# Designing a minibinder for YjhB

The target is ADP-ribose pyrophosphatase YjhB, a NUDIX family protein from Microbacteriaceae.

Target sequence: MPLSPYVLGIRERIGHDLLYLPGVSAVIERDGSYLLARTPGDDRWGIVGGGMEPVEEPVDALRREVREELGIEIVVGELLGAYGGESLVFEYPNGDVVSYATMAWSCALPDGVTDAQLRIEREELTEVAWLTPERFLAEPHHLWAERMIRDDLARRA

Starting binder sequence: NDEMDKRYRRSIPQLIQKIIRAAEKLKNTDDPEDREFYKRKLRRLLKRLREVIKLYARFLRRKLKNQ

Computed backbone of the complex, before any changes:
Amino acid sequence: MPLSPYVLGIRERIGHDLLYLPGVSAVIERDGSYLLARTPGDDRWGIVGGGMEPVEEPVDALRREVREELGIEIVVGELLGAYGGESLVFEYPNGDVVSYATMAWSCALPDGVTDAQLRIEREELTEVAWLTPERFLAEPHHLWAERMIRDDLARRA
Amino acid sequence: NDEMDKRYRRSIPQLIQKIIRAAEKLKNTDDPEDREFYKRKLRRLLKRLREVIKLYARFLRRKLKNQ
């Protein structure tokens, strides 16, 4: 967030006030498990994604975020939906407040890509793991991620 | 204000560090897909740095004009 020129420019005008940002989320599934990630300072499991750049198409933002955070070209499936509300409001240590509205896609790794080929951006992601839905729900996690995974499970059923 | 000056002064070195690390990774890999990945990352980071410098310069010009 602090490295986005767009957000920096907005913050010059609005300070710490609530900023609405569009986002994208990649719900990556493999053999009944989901790829989950933790970010610095947060022990709750979430879905890989991030904010859209200005004038960026949502699917382009999705591919860029996955490329930046995991180092791979994602296979993009169907749109799961749009998510927002209170669970997607974040207050950062510096006092900045952001409310995300994020679009989430069902995704898969390309054929032949293994875990060894993931290039994890450690400044963005402190931990990445494949979790079954059972384990994900039993561990600390974000409610918005739970909604996305439940929606993907319902779609597959 | 002093808050925004601190944000710009923090952001620029962070971007430079990311650029240096990406350039080192590009230099140290022969894999064509890795090389393309780091080239894309460098192009994005350089664009971001250029944009932040422009914003900071504008911020400083306004600050001087208002003093």

All structures and binding outcomes described here are computed predictions, not measurements.

## The Asp96 patch and the target's N-terminal helix

Problem 1: What happens when the starting binder takes the swaps R7K/Y38Q/R48M/V52W?

Solution: Together they are predicted to destabilize the complex. Originally, Arg7 on binder helix 1 forms a salt bridge with target Asp96. On binder helix 2, Tyr38 grazes target Arg119, Arg48 pairs with target Glu53, and Val52 rests against target Pro5 and Leu8. The variant cannot be placed reliably on the target, so lost charge pairs and crowding by tryptophan are only possible causes. The starting design remains the running best.

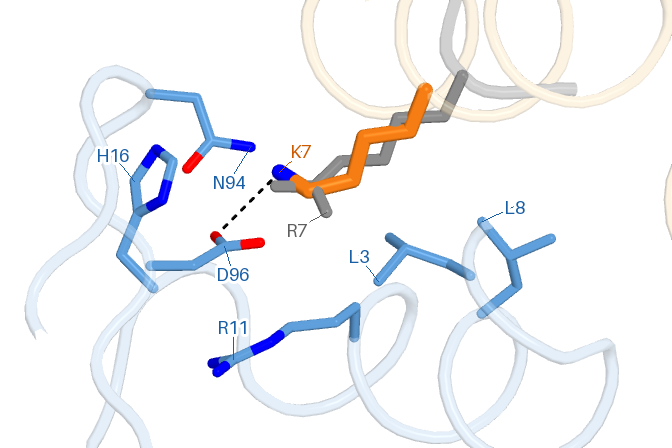
The R7K swap, with the old side chain in gray, the new one in orange, and target residues including Arg11, His16 and Asp96 in blue. The close-ups each come from a single predicted structure, whose polar contacts are dashed; a bond that most other predictions lack is treated as absent in the text.

Problem 2: How does D34E/E51L/V52F/F59Y, all on binder helix 2, fare?

Solution: The prediction is a destabilized complex, so the swaps are dropped. Beforehand, binder Asp34 pairs with target Arg119, binder Glu51 and Val52 lie against target Pro5, and binder Phe59 meets target Glu12. No trustworthy arrangement emerges afterward. As in step 1, an aromatic ring replaces the compact Val52, which hints at limited room without proving it.

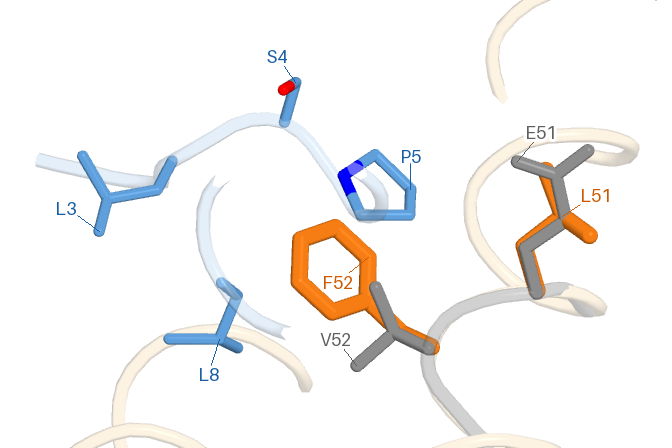
V52F and E51L beside target Leu3, Ser4, Pro5 and Leu8.

Problem 3: What does F59Y do by itself?

Solution: Predicted stability is about the same, and the running best keeps Phe59. Either ring leans on target Glu12, and tyrosine's hydroxyl finds no new partner. The setback in step 2 therefore probably involves the other swaps.

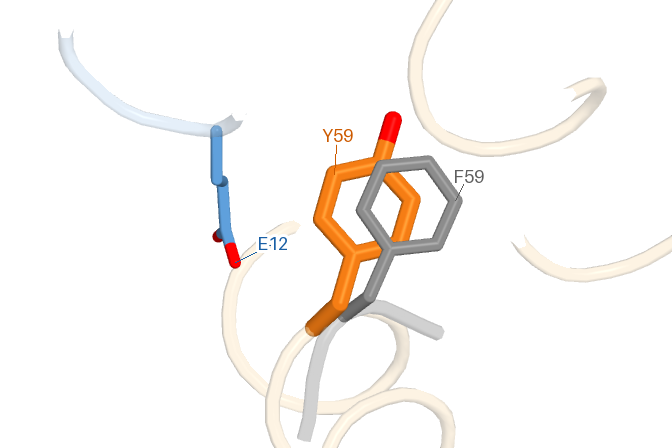
F59Y next to target Glu12.

Problem 4: What is the effect of R7H, on binder helix 1?

Solution: This swap is predicted to destabilize the complex and is discarded. Binder Arg7 pairs with target Asp96, hydrogen-bonds to target His16, and lies along target Arg11 despite their shared charge. The histidine variant has no dependable modelled position. Shorter and mostly neutral, histidine is probably unable to reproduce arginine's contacts.

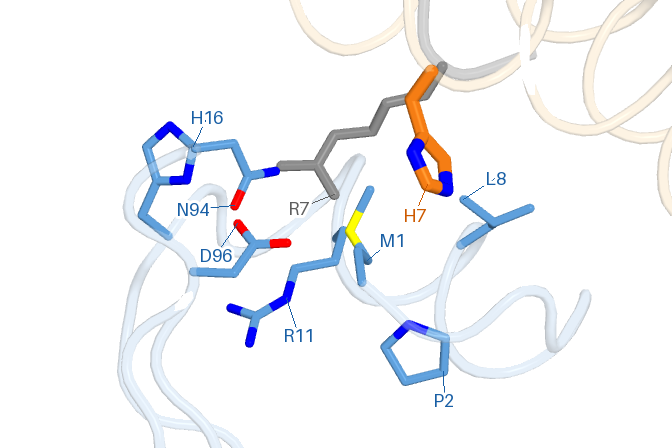
R7H among target residues including Arg11, His16, Asn94 and Asp96.

## The acidic loop and the target's N-terminus

Problem 5: How does the complex respond to A22K/K47R?

Solution: The pair is predicted to stabilize it, giving a new running best. On binder helix 1, Ala22 has no lasting target contact, whereas Lys22 forms salt bridges with Glu121 and Glu123 in an acidic target loop. Binder position 47 makes no steady contact either way, so Lys22 is the likelier contributor, though it is not tested alone. Elsewhere, binder Asp31 and Glu33 gain salt bridges to target Arg119.

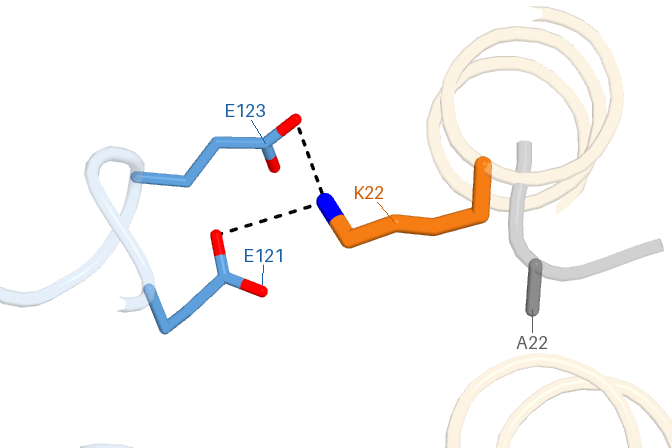
A22K with target Glu121 and Glu123.

Problem 6: What comes of L15Y, on binder helix 1?

Solution: A more stable complex is predicted, and Tyr15 joins the running best. Like the leucine before it, the tyrosine sits against target Pro2, but it also hydrogen-bonds to the backbone of target Leu3. The benefit plausibly comes from keeping a nonpolar surface against proline while adding a polar anchor.

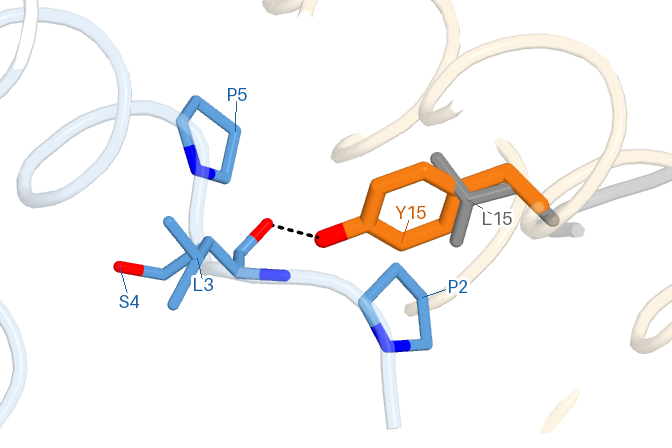
L15Y alongside target Pro2, Leu3, Ser4 and Pro5.

Problem 7: Where does K18R, a turn along the same helix, leave the design?

Solution: It leaves predicted stability essentially unchanged, so Lys18 stays. That binder lysine already touches target Pro2 and pairs with target Glu123. Arginine does the same and adds packing against target Met1 and Glu123. The extra surface seems to matter little once the charge pair is present.

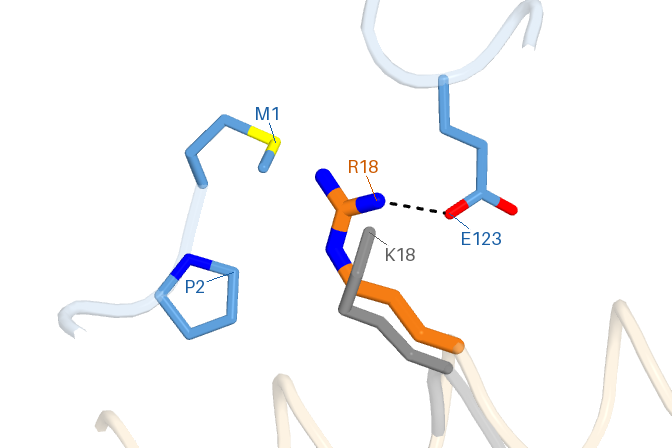
K18R near target Met1, Pro2 and Glu123.

Problem 8: What follows from S11F, also on helix 1?

Solution: Phenylalanine here is predicted to destabilize the complex and is not kept. Binder Ser11 only brushes target Pro2 and Leu8, while the ring presses against both and against target Leu3. Binder Met4 also gains contact with target Leu8. These contacts do not explain the result, a reminder that more packing need not be better.

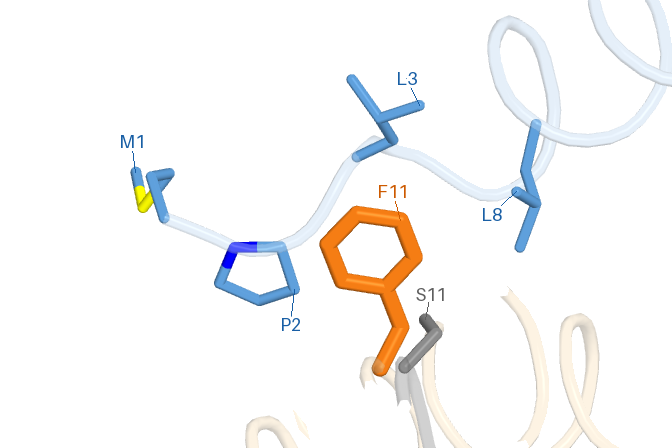
S11F with target Met1, Pro2, Leu3 and Leu8.

## The Arg67 helix and the surrounding charges

Problem 9: What does K18R/F37L/R40E/L46T do to the running best?

Solution: The combination is predicted to stabilize the complex, and all four swaps carry forward. On binder helix 2, Arg40 sits close to the likewise positive target Arg67, and Glu40 turns that encounter into a salt bridge. Binder Leu37 keeps phenylalanine's contacts with target Gly71 and Arg119, trading target Glu68 and Glu121 for Arg67. Binder Arg18 behaves as in step 7, and binder position 46 stays out of contact.

Replacing repulsion with attraction is the most natural explanation, although no variant isolates it. The gain comes even as binder Arg44 loses its salt bridge to target Glu68.

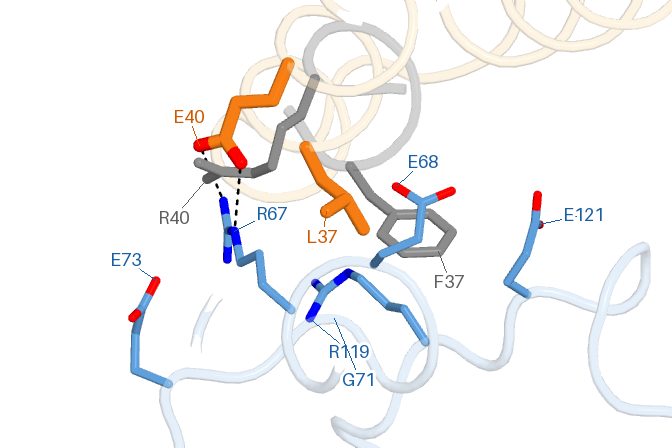
F37L and R40E with target residues including Arg67, Glu68, Gly71 and Arg119.

Problem 10: How does R7Q/R18M/R21K/K22N, along binder helix 1, play out?

Solution: Destabilization is predicted, and the running best stands. Binder Gln7 lacks arginine's salt bridge to target Asp96. Binder Met18 still touches target Met1 and Pro2 but cannot pair with Glu123, and binder Asn22 lets go of the acidic loop. Of the four, only Lys21 preserves its salt bridge, to target Glu123. The loss of positive charge facing target carboxylates is the likely cause.

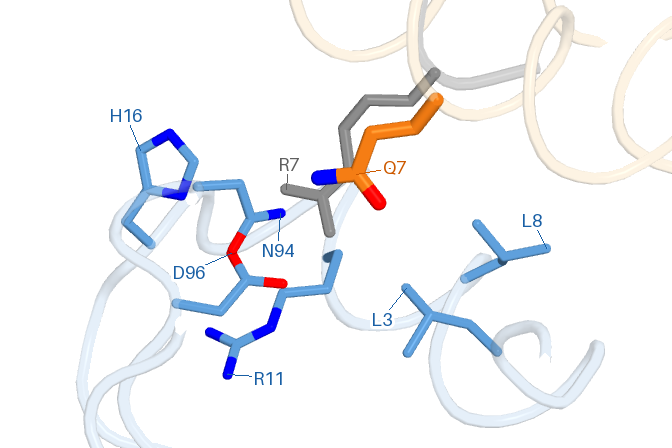
R7Q amid target residues including Arg11, His16 and Asp96.

Problem 11: What is the outcome of M4F/R21E/K41R/L55Y?

Solution: These swaps are predicted to destabilize the complex severely, and none is retained. Binder Arg21 pairs with target Glu123, whereas Glu21 sets one negative charge beside another. Binder Arg41 pairs with target Glu68, giving up lysine's link to target Glu121. Binder Phe4 keeps methionine's contacts and adds target Gly15, while binder Tyr55 stays on target Pro5. The charge reversal, the opposite of the repair in step 9, is a strong suspect, but the other swaps may contribute.

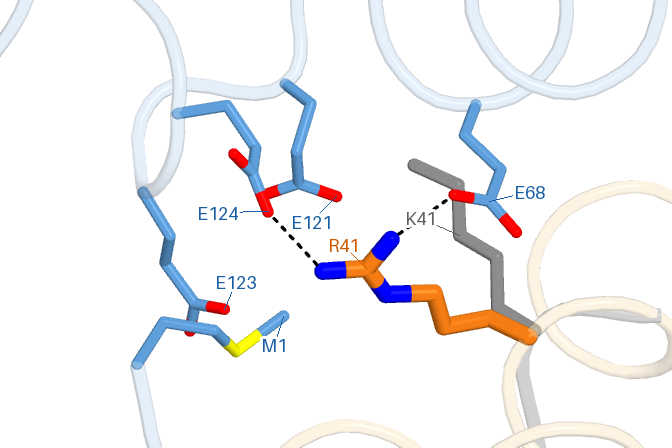
K41R with target residues including Glu68, Glu121 and Glu123.

## The start of binder helix 1

Problem 12: What difference does K6R make?

Solution: The complex is predicted to be about as stable as before, and the running best retains Lys6. Neither side chain holds a contact with the target, and both are positive, which fits a neutral result.

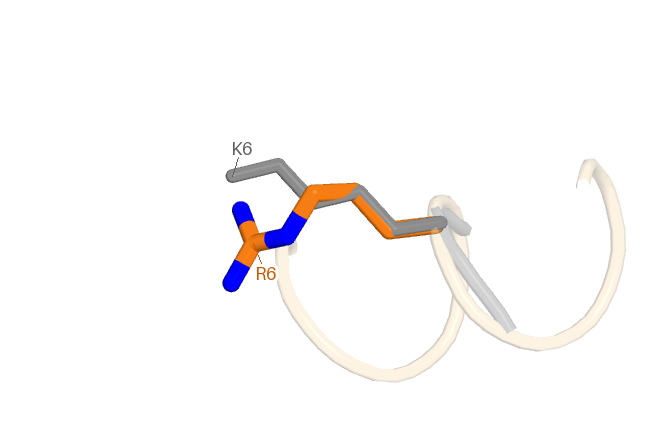
K6R, with no target residue near enough to be drawn.

Problem 13: How does the binder fare with R7M/L55W?

Solution: The two swaps are predicted to destabilize the complex and are set aside. Binder Met7 only skims target Arg11 and Asp96, losing arginine's packing and salt bridge. On binder helix 2, Trp55 contacts target Gly9 where Leu55 met target Pro5. Either change could be costly, though every replacement tried for Arg7 is consistent with a need for both its reach and its charge.

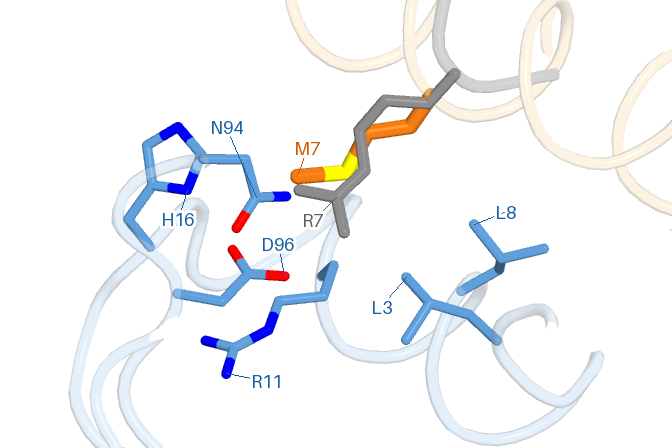
R7M near target residues including Leu8, Arg11, His16 and Asp96.

## Around target Pro2, Glu121 and Glu123

Problem 14: What results from Y8F/Y15E/R18S/K22N?

Solution: A large destabilization is predicted, so the running best is unchanged. Binder Phe8 lacks Tyr8's hydrogen bond to target Glu12, and binder Glu15 loses Tyr15's bond to the target Leu3 backbone. Binder Ser18 and Asn22, short and uncharged, give up the salt bridges to the acidic loop. New pairings elsewhere, such as binder Lys25 with target Glu121, apparently cannot make up for so many lost polar anchors.

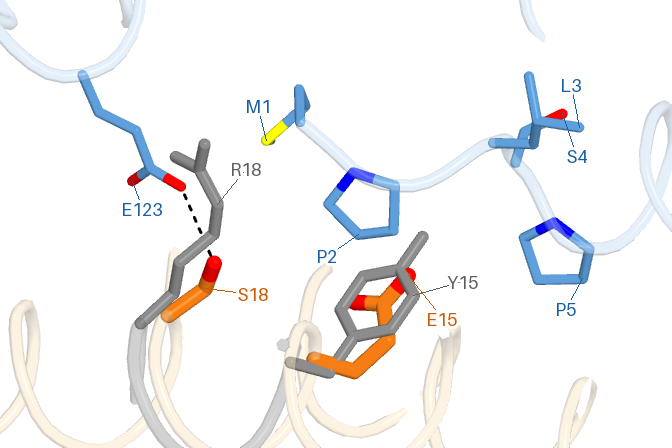
R18S and Y15E with target residues including Met1, Pro2, Leu3 and Glu123.

Problem 15: What does E3D/R18K/R47K/V52F bring?

Solution: This set is predicted to destabilize the complex and is left behind. Binder Asp3, shorter than Glu3, loses the hydrogen bond to target His16. Binder Lys18 keeps the pairing with target Glu123, and binder position 47 hardly engages the target in either form. Binder Phe52 adds target Ser4 to valine's contacts with Pro5 and Leu8. Since lysine and arginine were comparable in step 7, the lost hydrogen bond or the bulkier ring seems more likely to be responsible.

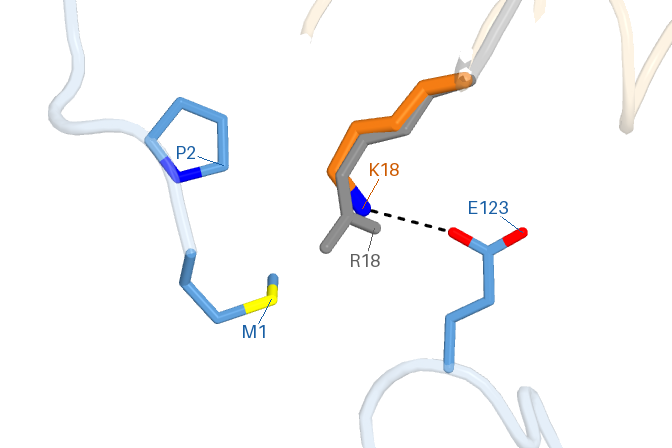
R18K beside target Met1, Pro2 and Glu123.

Problem 16: What happens with K22W alone?

Solution: The modelled complex is destabilized, and Lys22 stays in the binder. Tryptophan lies against target Glu121 but cannot form lysine's salt bridges to Glu121 and Glu123. Binder Leu37 also slips off target Gly71 and Arg119. As a lone swap, this is the clearest sign that position 22 benefits from charge more than bulk.

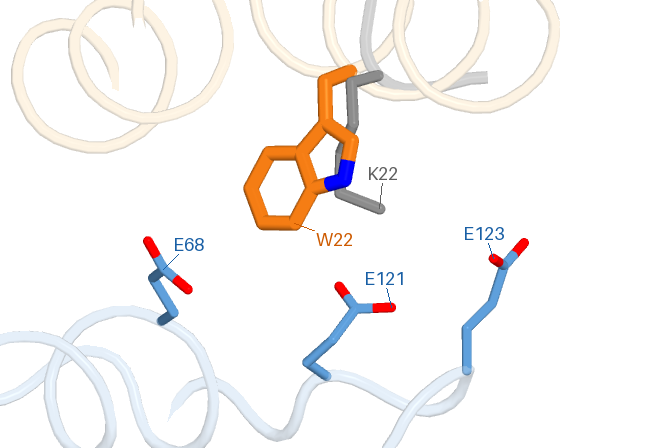
K22W with target Glu68, Glu121 and Glu123.

Problem 17: How does M4R/L37D/K41N/L55F affect the complex?

Solution: It is predicted to destabilize the complex greatly and is not adopted. Binder Asp37 loses leucine's packing across target Arg67, Gly71 and Arg119. Binder Asn41 forfeits lysine's salt bridge to target Glu121 and its hydrogen bond to the target Glu68 backbone. Binder Arg4 drops methionine's contact with target Arg11, while binder Phe55 remains on target Pro5. The losses at binder positions 37 and 41 plausibly loosen this end of helix 2, though the swaps cannot be judged separately.

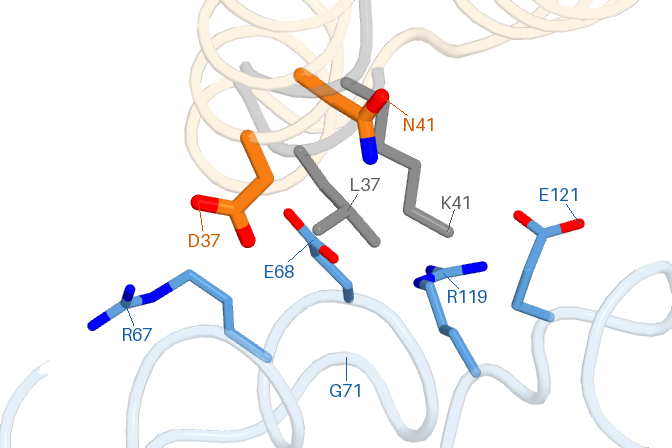
L37D and K41N with target Arg67, Glu68, Gly71, Arg119 and Glu121.

## The whole interface

The best design overall comes from step 9 and carries L15Y/K18R/A22K/F37L/R40E/L46T/K47R. It is predicted to form a far more stable complex than the starting binder, and its interface is modelled with confidence.

Final binder sequence: NDEMDKRYRRSIPQYIQRIIRKAEKLKNTDDPEDRELYKEKLRRLTRRLREVIKLYARFLRRKLKNQ

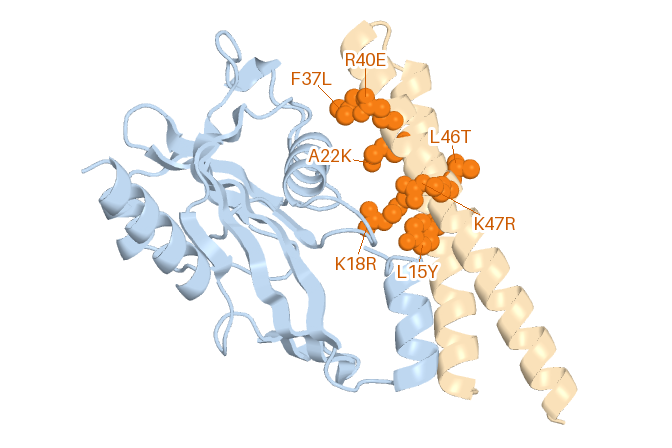
The whole final complex, with the target in pale blue, the binder in pale orange, and side chains that differ from the start as orange spheres.

Above all, the predictions favor matching the target's local charges. Long, positive side chains at binder positions 18, 21, 22 and 41 face target Glu121 and Glu123, with lysine and arginine performing similarly at 18. Acidic binder residues at 31 and 34 meet target Arg119, and binder Glu40 meets target Arg67. Binder Arg7 pairs with target Asp96, binder Arg44 and Arg48 with target Glu53, and binder Arg62 with target Glu12.

Along the target's N-terminal stretch, the favored design makes hydrogen bonds through binder Glu3, Tyr8 and Tyr15. Moderately sized nonpolar side chains, binder Met4, Val52 and Leu55, supply packing there, as binder Leu37 does near target Gly71. Either phenylalanine or tyrosine serves at binder position 59.

The predictions argue against replacing binder Arg7, stripping or reversing the positive charges opposite the acidic loop, or putting phenylalanine at binder position 11. Aromatic rings at binder positions 52 and 55 and short polar side chains at 37 and 41 also look unfavorable, although that evidence comes only from combined swaps.